# Shaping a minibinder against a Bacteroidota four helix bundle protein

The target is a four helix bundle protein from Bacteroidota.

Target sequence: MTDQTRYKGFKDLQCWQEARILRQQITATAKKFPAEEKYLLQQQMIRAARSVTATIAEGYGRFTYADTRHFFIEARGSVAELLDHLTVAEDDQYLLSEQLTKLEVQCEKVFKLINGYISYLDNQRKGNMPANS

Starting binder sequence: MSEREKLIKKAEKFVEQALALFGNQVEADKKNMQAVKILAKLNLSEEEKKEFTERVSKLFEKAAKEIKEKYGYTAKAEQFDSLINELLGR

Predicted complex (target, then binder):
Amino acid sequence: MTDQTRYKGFKDLQCWQEARILRQQITATAKKFPAEEKYLLQQQMIRAARSVTATIAEGYGRFTYADTRHFFIEARGSVAELLDHLTVAEDDQYLLSEQLTKLEVQCEKVFKLINGYISYLDNQRKGNMPANS
Amino acid sequence: MSEREKLIKKAEKFVEQALALFGNQVEADKKNMQAVKILAKLNLSEEEKKEFTERVSKLFEKAAKEIKEKYGYTAKAEQFDSLINELLGR
């Protein structure tokens, strides 16, 4: 038996791969916030970033189109939450403009990739649907 | 076996094939929708739905065991409920 037993799954999804990158960037950034934010903005941002990847992984492991789609919509919601958290970091002047833009661009990239996967699922379901009587 | 019973068994076979396609949601959905197409035309009685649900439950348990052994993933009970509801149009 060669490497054919290697698990292939959600890690092959471009949206998951870019969400992992986002998770790493958000975590590194949030840990540099002032100590008063440790259990506030820092915690909220890290939790939301982890939720994006975890929720994609869970949706991919579901057995139905509706469940998979639901979890990908939830993952997209967590990306939107991160975008809101970045505005708080901006308001409190925790980030240089260049740092903020880099994180926003990555959030938007992940958001678009999740939407692309949802659209892919929807298009495939349309081709699979029973004809009307 | 009646033609009606043959069609119900065919739908069950599509569900079994879909469960074997864990990790390939698009291909699994194709099989599930083939089952839905059959079941929608039959308009199952409540007794037929109960019997179908029981047989699919056994297929699901077998697949969940195989998936856990192969991938380490533990299927949740609500995943069966979601599957059966989709198949029966609930």

All structures here are predicted, and each effect comes from comparing computed interfaces, not from measurement.

## Polar contacts around the target's Arg125 and Thr68

Step 1 combines D29S, F60Y and A75G, and the result is a large predicted loss of affinity. In the starting binder, Asp29 on helix 2 forms a salt bridge with the target's Arg125 and a hydrogen bond with its Asn128. Binder Phe60, on helix 3, and Ala75, in a loop, both rest against target Phe63. The variant cannot be placed reliably on the target, so its contacts are unknown, and no single swap can be blamed. The starting design remains the parent sequence, the best so far, on which the next swap is made.

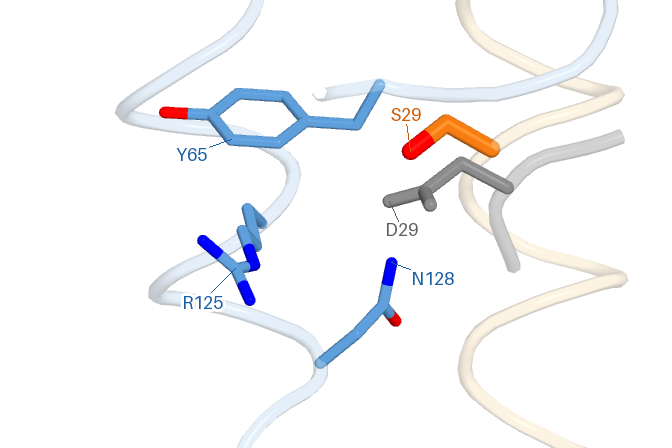
D29S near target Tyr65, Arg125 and Asn128, with the old side chain in gray, the new one in orange and the target's residues in blue. These views use one predicted model apiece and draw its polar contacts as dashes; a bond that most other predictions lack is treated as absent in the text.

Step 2, E86R, is expected to reduce affinity sharply. Glu86, on binder helix 4, lies against target Thr64 and pairs with target Arg125. The variant has no dependable binding geometry, but reversing the charge plausibly turns an attraction into a repulsion. Glu86 stays.

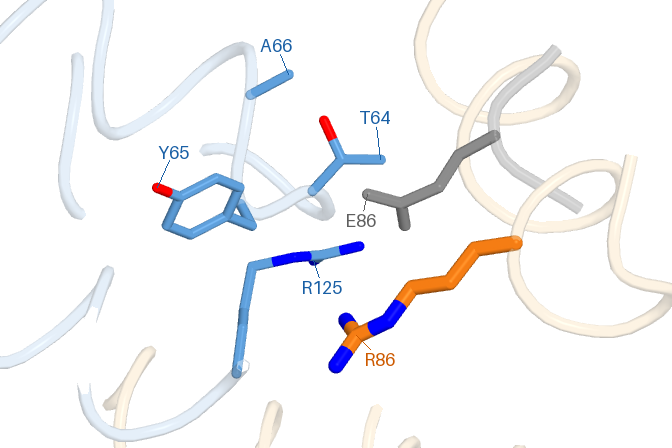
E86R beside target Thr64, Tyr65, Ala66 and Arg125.

In step 3, Q25R leaves predicted affinity about the same. Gln25, on binder helix 2, touches target Thr68 and forms a hydrogen bond with it. Arginine instead bonds to the backbone of target Arg62 and Phe63 and lies against Phe63, Thr64, Thr68 and Leu121. The cost of partly burying a charge may cancel the benefit of this broader contact, and the swap is not kept.

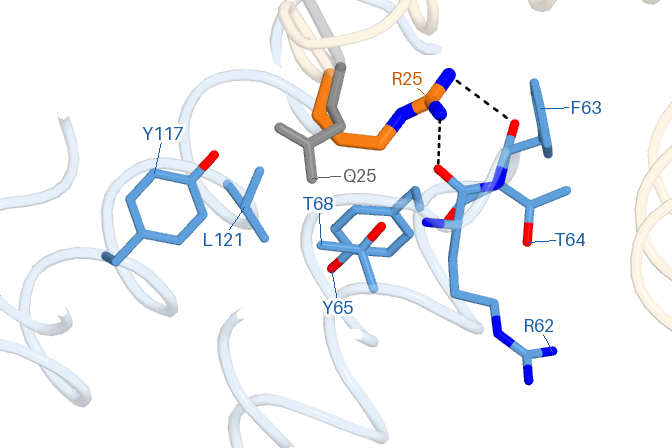
Q25R among target Arg62, Phe63, Thr64, Thr68 and Leu121.

Step 4 makes D29H, for a predicted loss. Histidine gives up the aspartate's links to target Arg125 and Asn128, bonding instead to the backbone of target Arg62 and touching Thr64, Tyr65 and Thr68. Binder Asn32 gains a hydrogen bond to the target's Phe63 backbone, but binder Val26 and Lys30 lose touch with target Gln124 and Asn128, respectively. The new contacts apparently do not replace the hold on the helix carrying Arg125, and the parent sequence is unchanged.

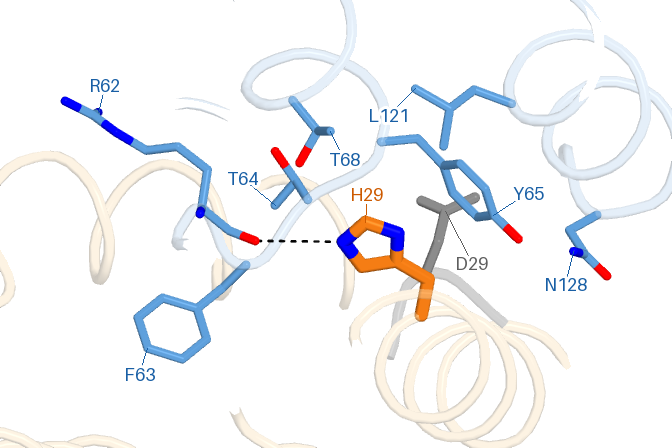
D29H with target Arg62, Thr64, Tyr65, Thr68 and Asn128.

## The surface around the target's Phe63

A28M, in step 5, is expected to enhance affinity. Ala28, on binder helix 2, has no consistent contact with the target, whereas methionine reaches target Phe63. That ring already meets several nonpolar binder residues, including Leu19, Phe22, Phe60 and Ile67, and a long, flexible side chain probably encloses it more fully. Met28 enters the parent sequence.

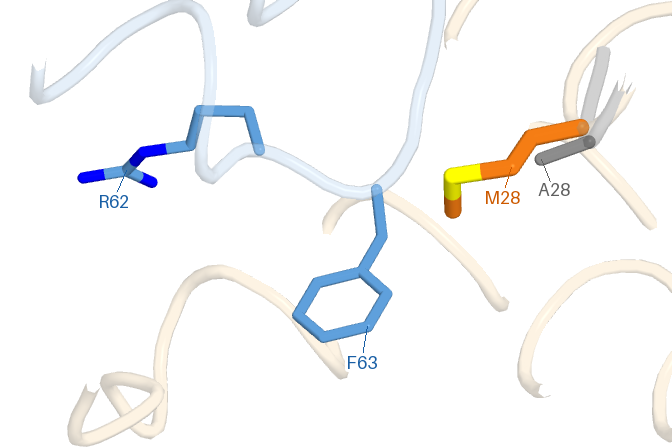
A28M next to target Arg62 and Phe63.

Step 6 introduces Q25M and brings a predicted gain. In the current parent sequence, Gln25 forms hydrogen bonds with target Thr68 and the backbone of target Tyr60 and Arg62. Methionine trades these for packing against the target's Phe63, Thr64, Tyr65, Thr68 and Leu121, while binder Asp29 settles against target Arg125. Arginine reached much the same surface without benefit, which suggests that the site prefers a long side chain that is also nonpolar. Met25 is carried forward.

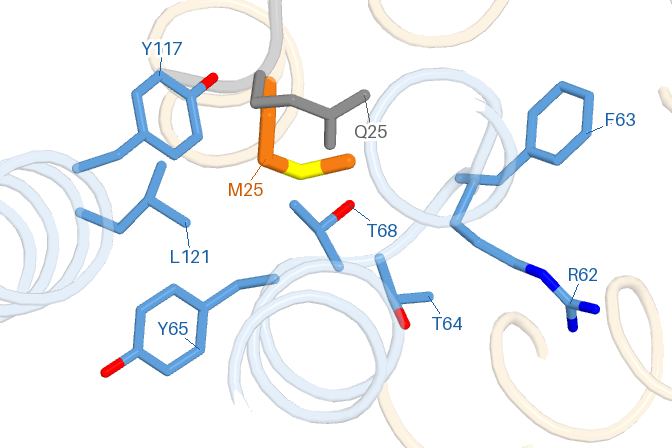
Q25M among target Phe63, Thr64, Tyr65, Thr68 and Leu121.

With N32K, step 7 produces a large predicted loss. Asn32, on binder helix 2, only grazes target Phe63. Lysine forms a hydrogen bond to that residue's backbone, but packing disappears between binder Asp29 and target Tyr65, and between binder Leu83 and target Thr64. Fitting in a longer, charged side chain may disturb its neighbors more than the bond is worth. Asn32 is retained.

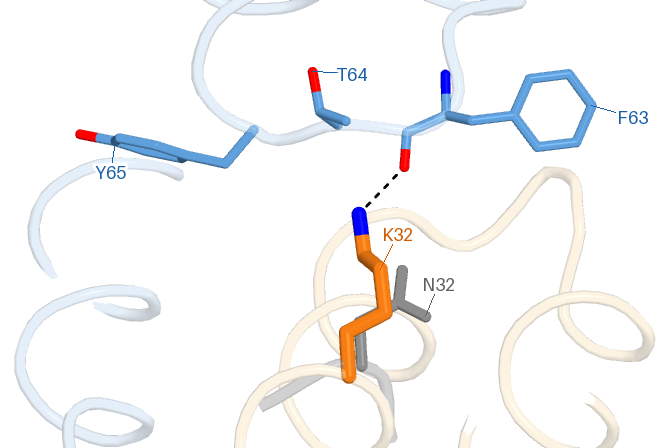
N32K beside target Phe63, Thr64 and Tyr65.

Step 8, A75P, makes no appreciable difference to predicted affinity. Both alanine and proline touch target Phe63 from this binder loop. The loop seems to tolerate proline's restricted backbone without profiting from it, so the parent sequence keeps alanine.

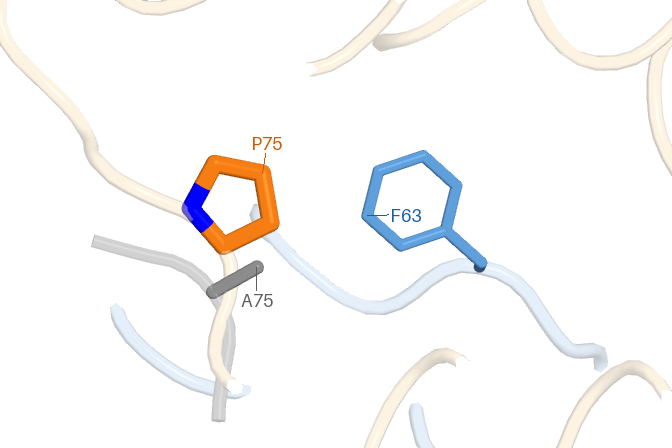
A75P next to target Phe63.

## Binder helix 2 along the target's Tyr120 to Met129

Step 9 joins V26P, M33I and Q79M, which together are expected to enhance affinity. On binder helix 2, Pro26 keeps valine's contacts with target Tyr120 and Gln124, and adds Leu121 and a backbone hydrogen bond to Asn128. Binder Ile33 keeps methionine's contacts with target Arg125 and Asn128 and also reaches Met129. On binder helix 4, Met79 still lies against target Arg62 and Phe63, but lacks glutamine's hydrogen bond to the Gly61 backbone.

Elsewhere, binder Asn32 bonds to the target's Phe63 backbone, while binder Asp29 loses its packing on target Arg125 and its bond to Asn128. Binder Lys76 no longer sits near the like charge of target Arg62, though binder Glu78 now approaches target Glu58. Broader nonpolar packing is a reasonable explanation for the gain, but the credit cannot be divided. All three swaps join the parent sequence.

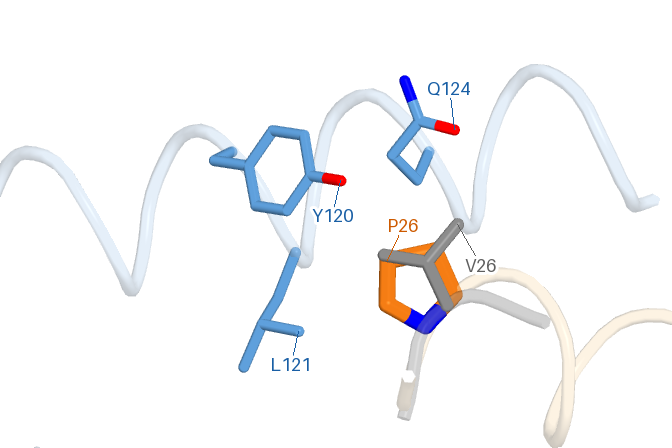
V26P with target Tyr120, Leu121 and Gln124.

In step 10, M25P is expected to reduce affinity greatly. Where methionine spans the target's Phe63 loop and Leu121, proline touches only target Tyr60 and Thr68, and the binder shifts position. Binder Pro26 picks up target Tyr117, stops packing on Gln124 and moves its backbone bond from Asn128 to Gln124. Binder Phe22 meets target Tyr7, and binder Asp29 leaves target Tyr65. Proline probably lacks the reach to fill this site and may also strain the helix. Met25 stays.

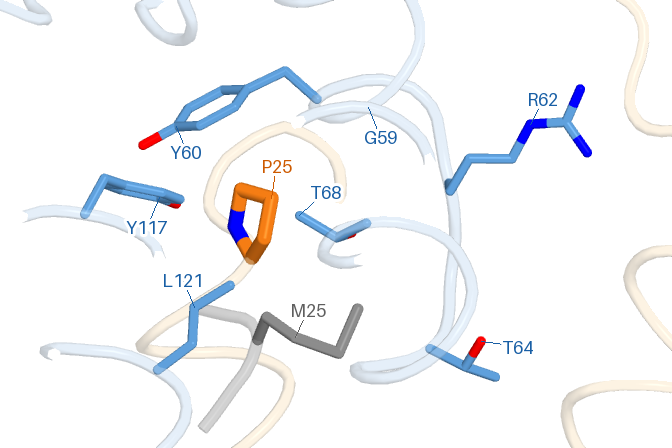
M25P among target Tyr60, Thr64, Thr68, Tyr117 and Leu121.

Step 11 tests K30T, and a predicted loss follows. Lys30, on binder helix 2, leans on target Asn128, and threonine replaces that packing with a hydrogen bond. The bond may gain little in competition with water, and a side chain branched at the beta carbon generally suits a helix less well. The swap is dropped.

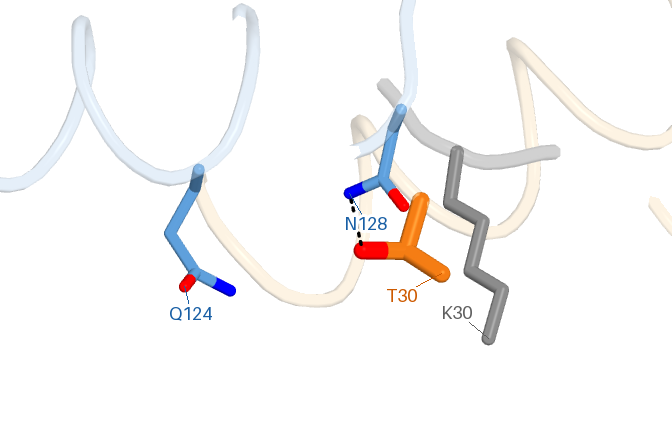
K30T near target Gln124 and Asn128.

## Binder helix 3, the loops and the helix 2 face

Predicted affinity is essentially unchanged by K70E in step 12. Neither lysine nor glutamate at this position on binder helix 3 makes a lasting contact with the target. Unlike the reversal at binder position 86, this one probably has no partner to disturb. The parent sequence keeps Lys70.

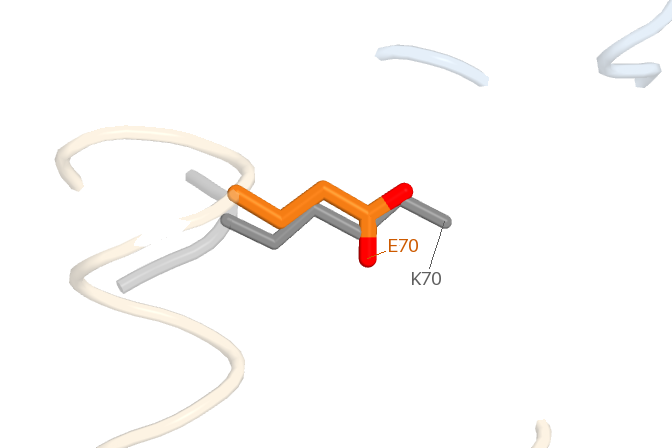
K70E, with no target residue close enough to be drawn.

Step 13 groups D29E, Y73F and A75V, at a large predicted loss. Binder Glu29 preserves the contact with target Tyr65 and the salt bridge to Arg125, and binder Val75 still touches target Phe63. In the binder loop, Phe73 stays against target Gly61 but, lacking tyrosine's hydroxyl, loses the hydrogen bond to its backbone. Binder Pro26 and Lys30 both let go of target Asn128, although binder Glu86 regains a salt bridge to target Arg125. Either the missing hydroxyl or the extra bulk at positions 29 and 75 could be responsible, and none of the swaps is kept.

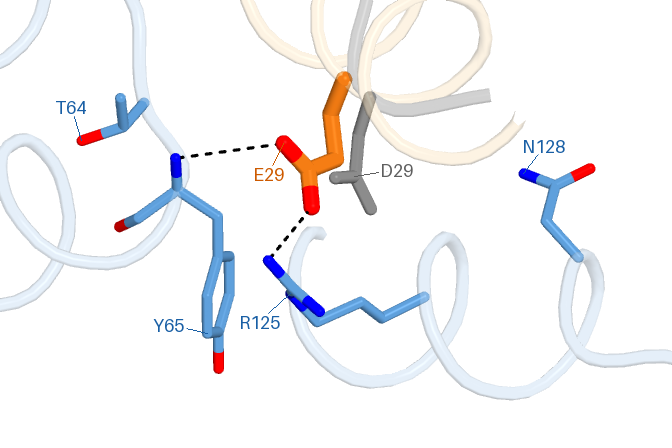
D29E with target Thr64, Tyr65, Arg125 and Asn128.

F22N, P26Y and I33M, made together in step 14, are expected to reduce affinity substantially. In a binder loop, Asn22 keeps phenylalanine's contact with target Phe63 but not with Gly61. Binder Tyr26 loses target Leu121 and the backbone bond to Asn128, and binder Met33 loses target Met129. Binder Asp29 and Ala75 also part from target Tyr65 and Phe63, respectively, and binder Lys76 again nears target Arg62. New hydrogen bonds, from binder Gly23 to target Tyr60 and from binder Asp29 to target Asn128, seem unable to offset the thinner packing. The swaps cannot be judged separately, and all are discarded.

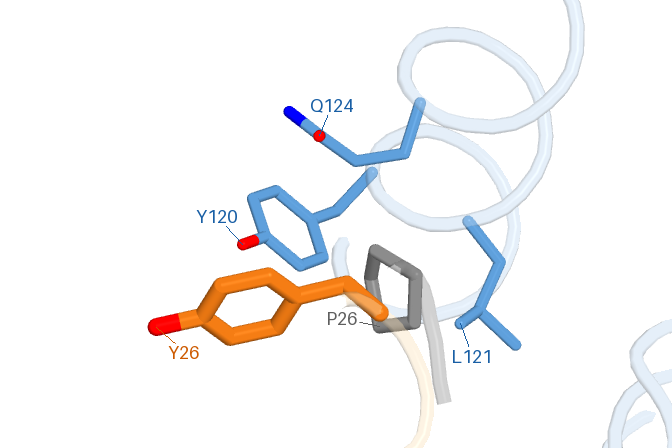
P26Y beside target Tyr120, Leu121 and Gln124.

Step 15, I33S, gives a predicted loss. Isoleucine covers target Arg125, Asn128 and Met129, whereas serine merely brushes Asn128. Binder Gly23 gains a backbone bond to target Tyr60, and binder Asp29 adds packing on target Arg125, apparently without making up the difference. This single swap suggests that position 33 needs nonpolar bulk, and Ile33 remains.

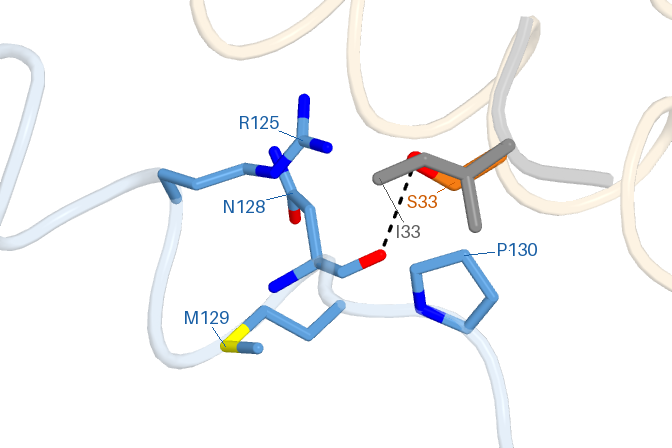
I33S near target Arg125, Asn128, Met129 and Pro130.

Step 16 combines D29E, I33M and K49E, and the predicted loss is large. Binder Glu29 retains the aspartate's contacts and also lies against target Arg125, while binder Met33 touches only target Asn128. Position 49, on binder helix 3, has no stable target contact before or after. Binder Glu86 pairs with target Arg125 and binder Glu78 is no longer near target Glu58, but binder Pro26 loses its backbone bond to target Asn128. That bond vanishes in both variants containing D29E, hinting that the longer acid displaces helix 2, though the swap is never tested alone. The parent sequence stands.

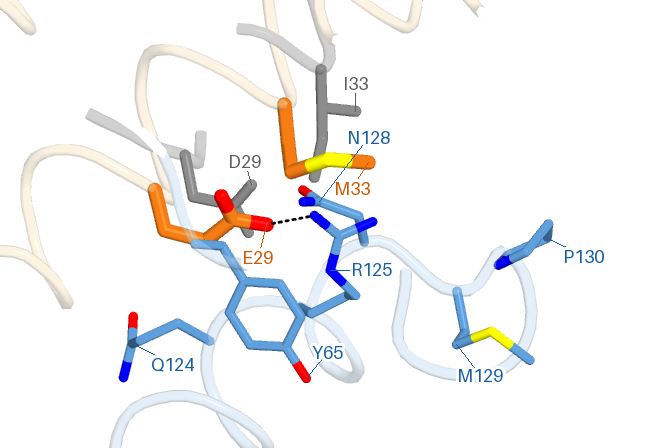
D29E and I33M with target Tyr65, Arg125, Asn128 and Met129.

## The whole interface

The best design is the parent sequence from step 9. It carries Q25M, V26P, A28M, M33I and Q79M, has a confidently modelled interface, and shows a large predicted gain over the start.

Final binder sequence: MSEREKLIKKAEKFVEQALALFGNMPEMDKKNIQAVKILAKLNLSEEEKKEFTERVSKLFEKAAKEIKEKYGYTAKAEMFDSLINELLGR

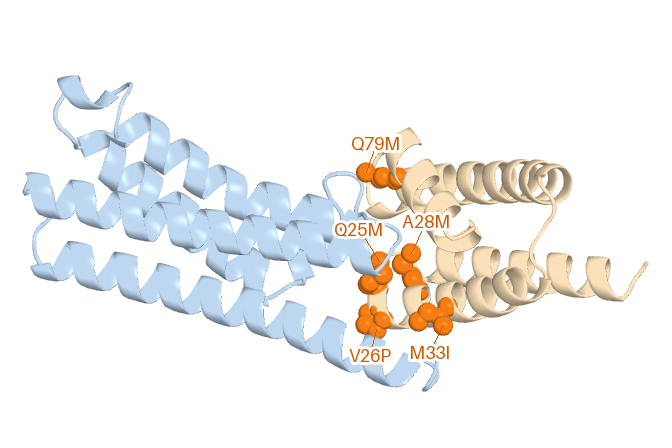
The final complex, with the target in pale blue, the binder in pale orange and the side chains that differ from the start as orange spheres.

The predictions favor a nonpolar enclosure for the target's Phe63, built from binder Leu19, Phe22, Met25, Met28, Phe60, Ile67, Ala75 and Met79. The clearest evidence is for methionine at positions 25 and 28, each of which gives a predicted gain as a single swap. At position 25, arginine adds nothing and proline is strongly disfavored.

Along the target's stretch from Tyr120 to Met129, the predictions favor close packing by binder helix 2: proline at 26, lysine over threonine at 30, and a bulky nonpolar residue such as isoleucine at 33. The gain from Pro26, Ile33 and Met79 is established only for the group. Binder position 29 fares best as aspartate, paired with target Arg125. In the favored design, binder Tyr73 and Asn32 also bond to the target's backbone, while binder Glu78 and Ser82, neither of them varied, engage target Arg62 and Asp67, respectively.

The predictions argue against lysine at binder position 32, arginine at 86, histidine at 29 and serine at 33. They also discourage judging a swap by a new hydrogen bond or salt bridge alone, since several variants gain one, give up contacts elsewhere and are expected to bind more weakly.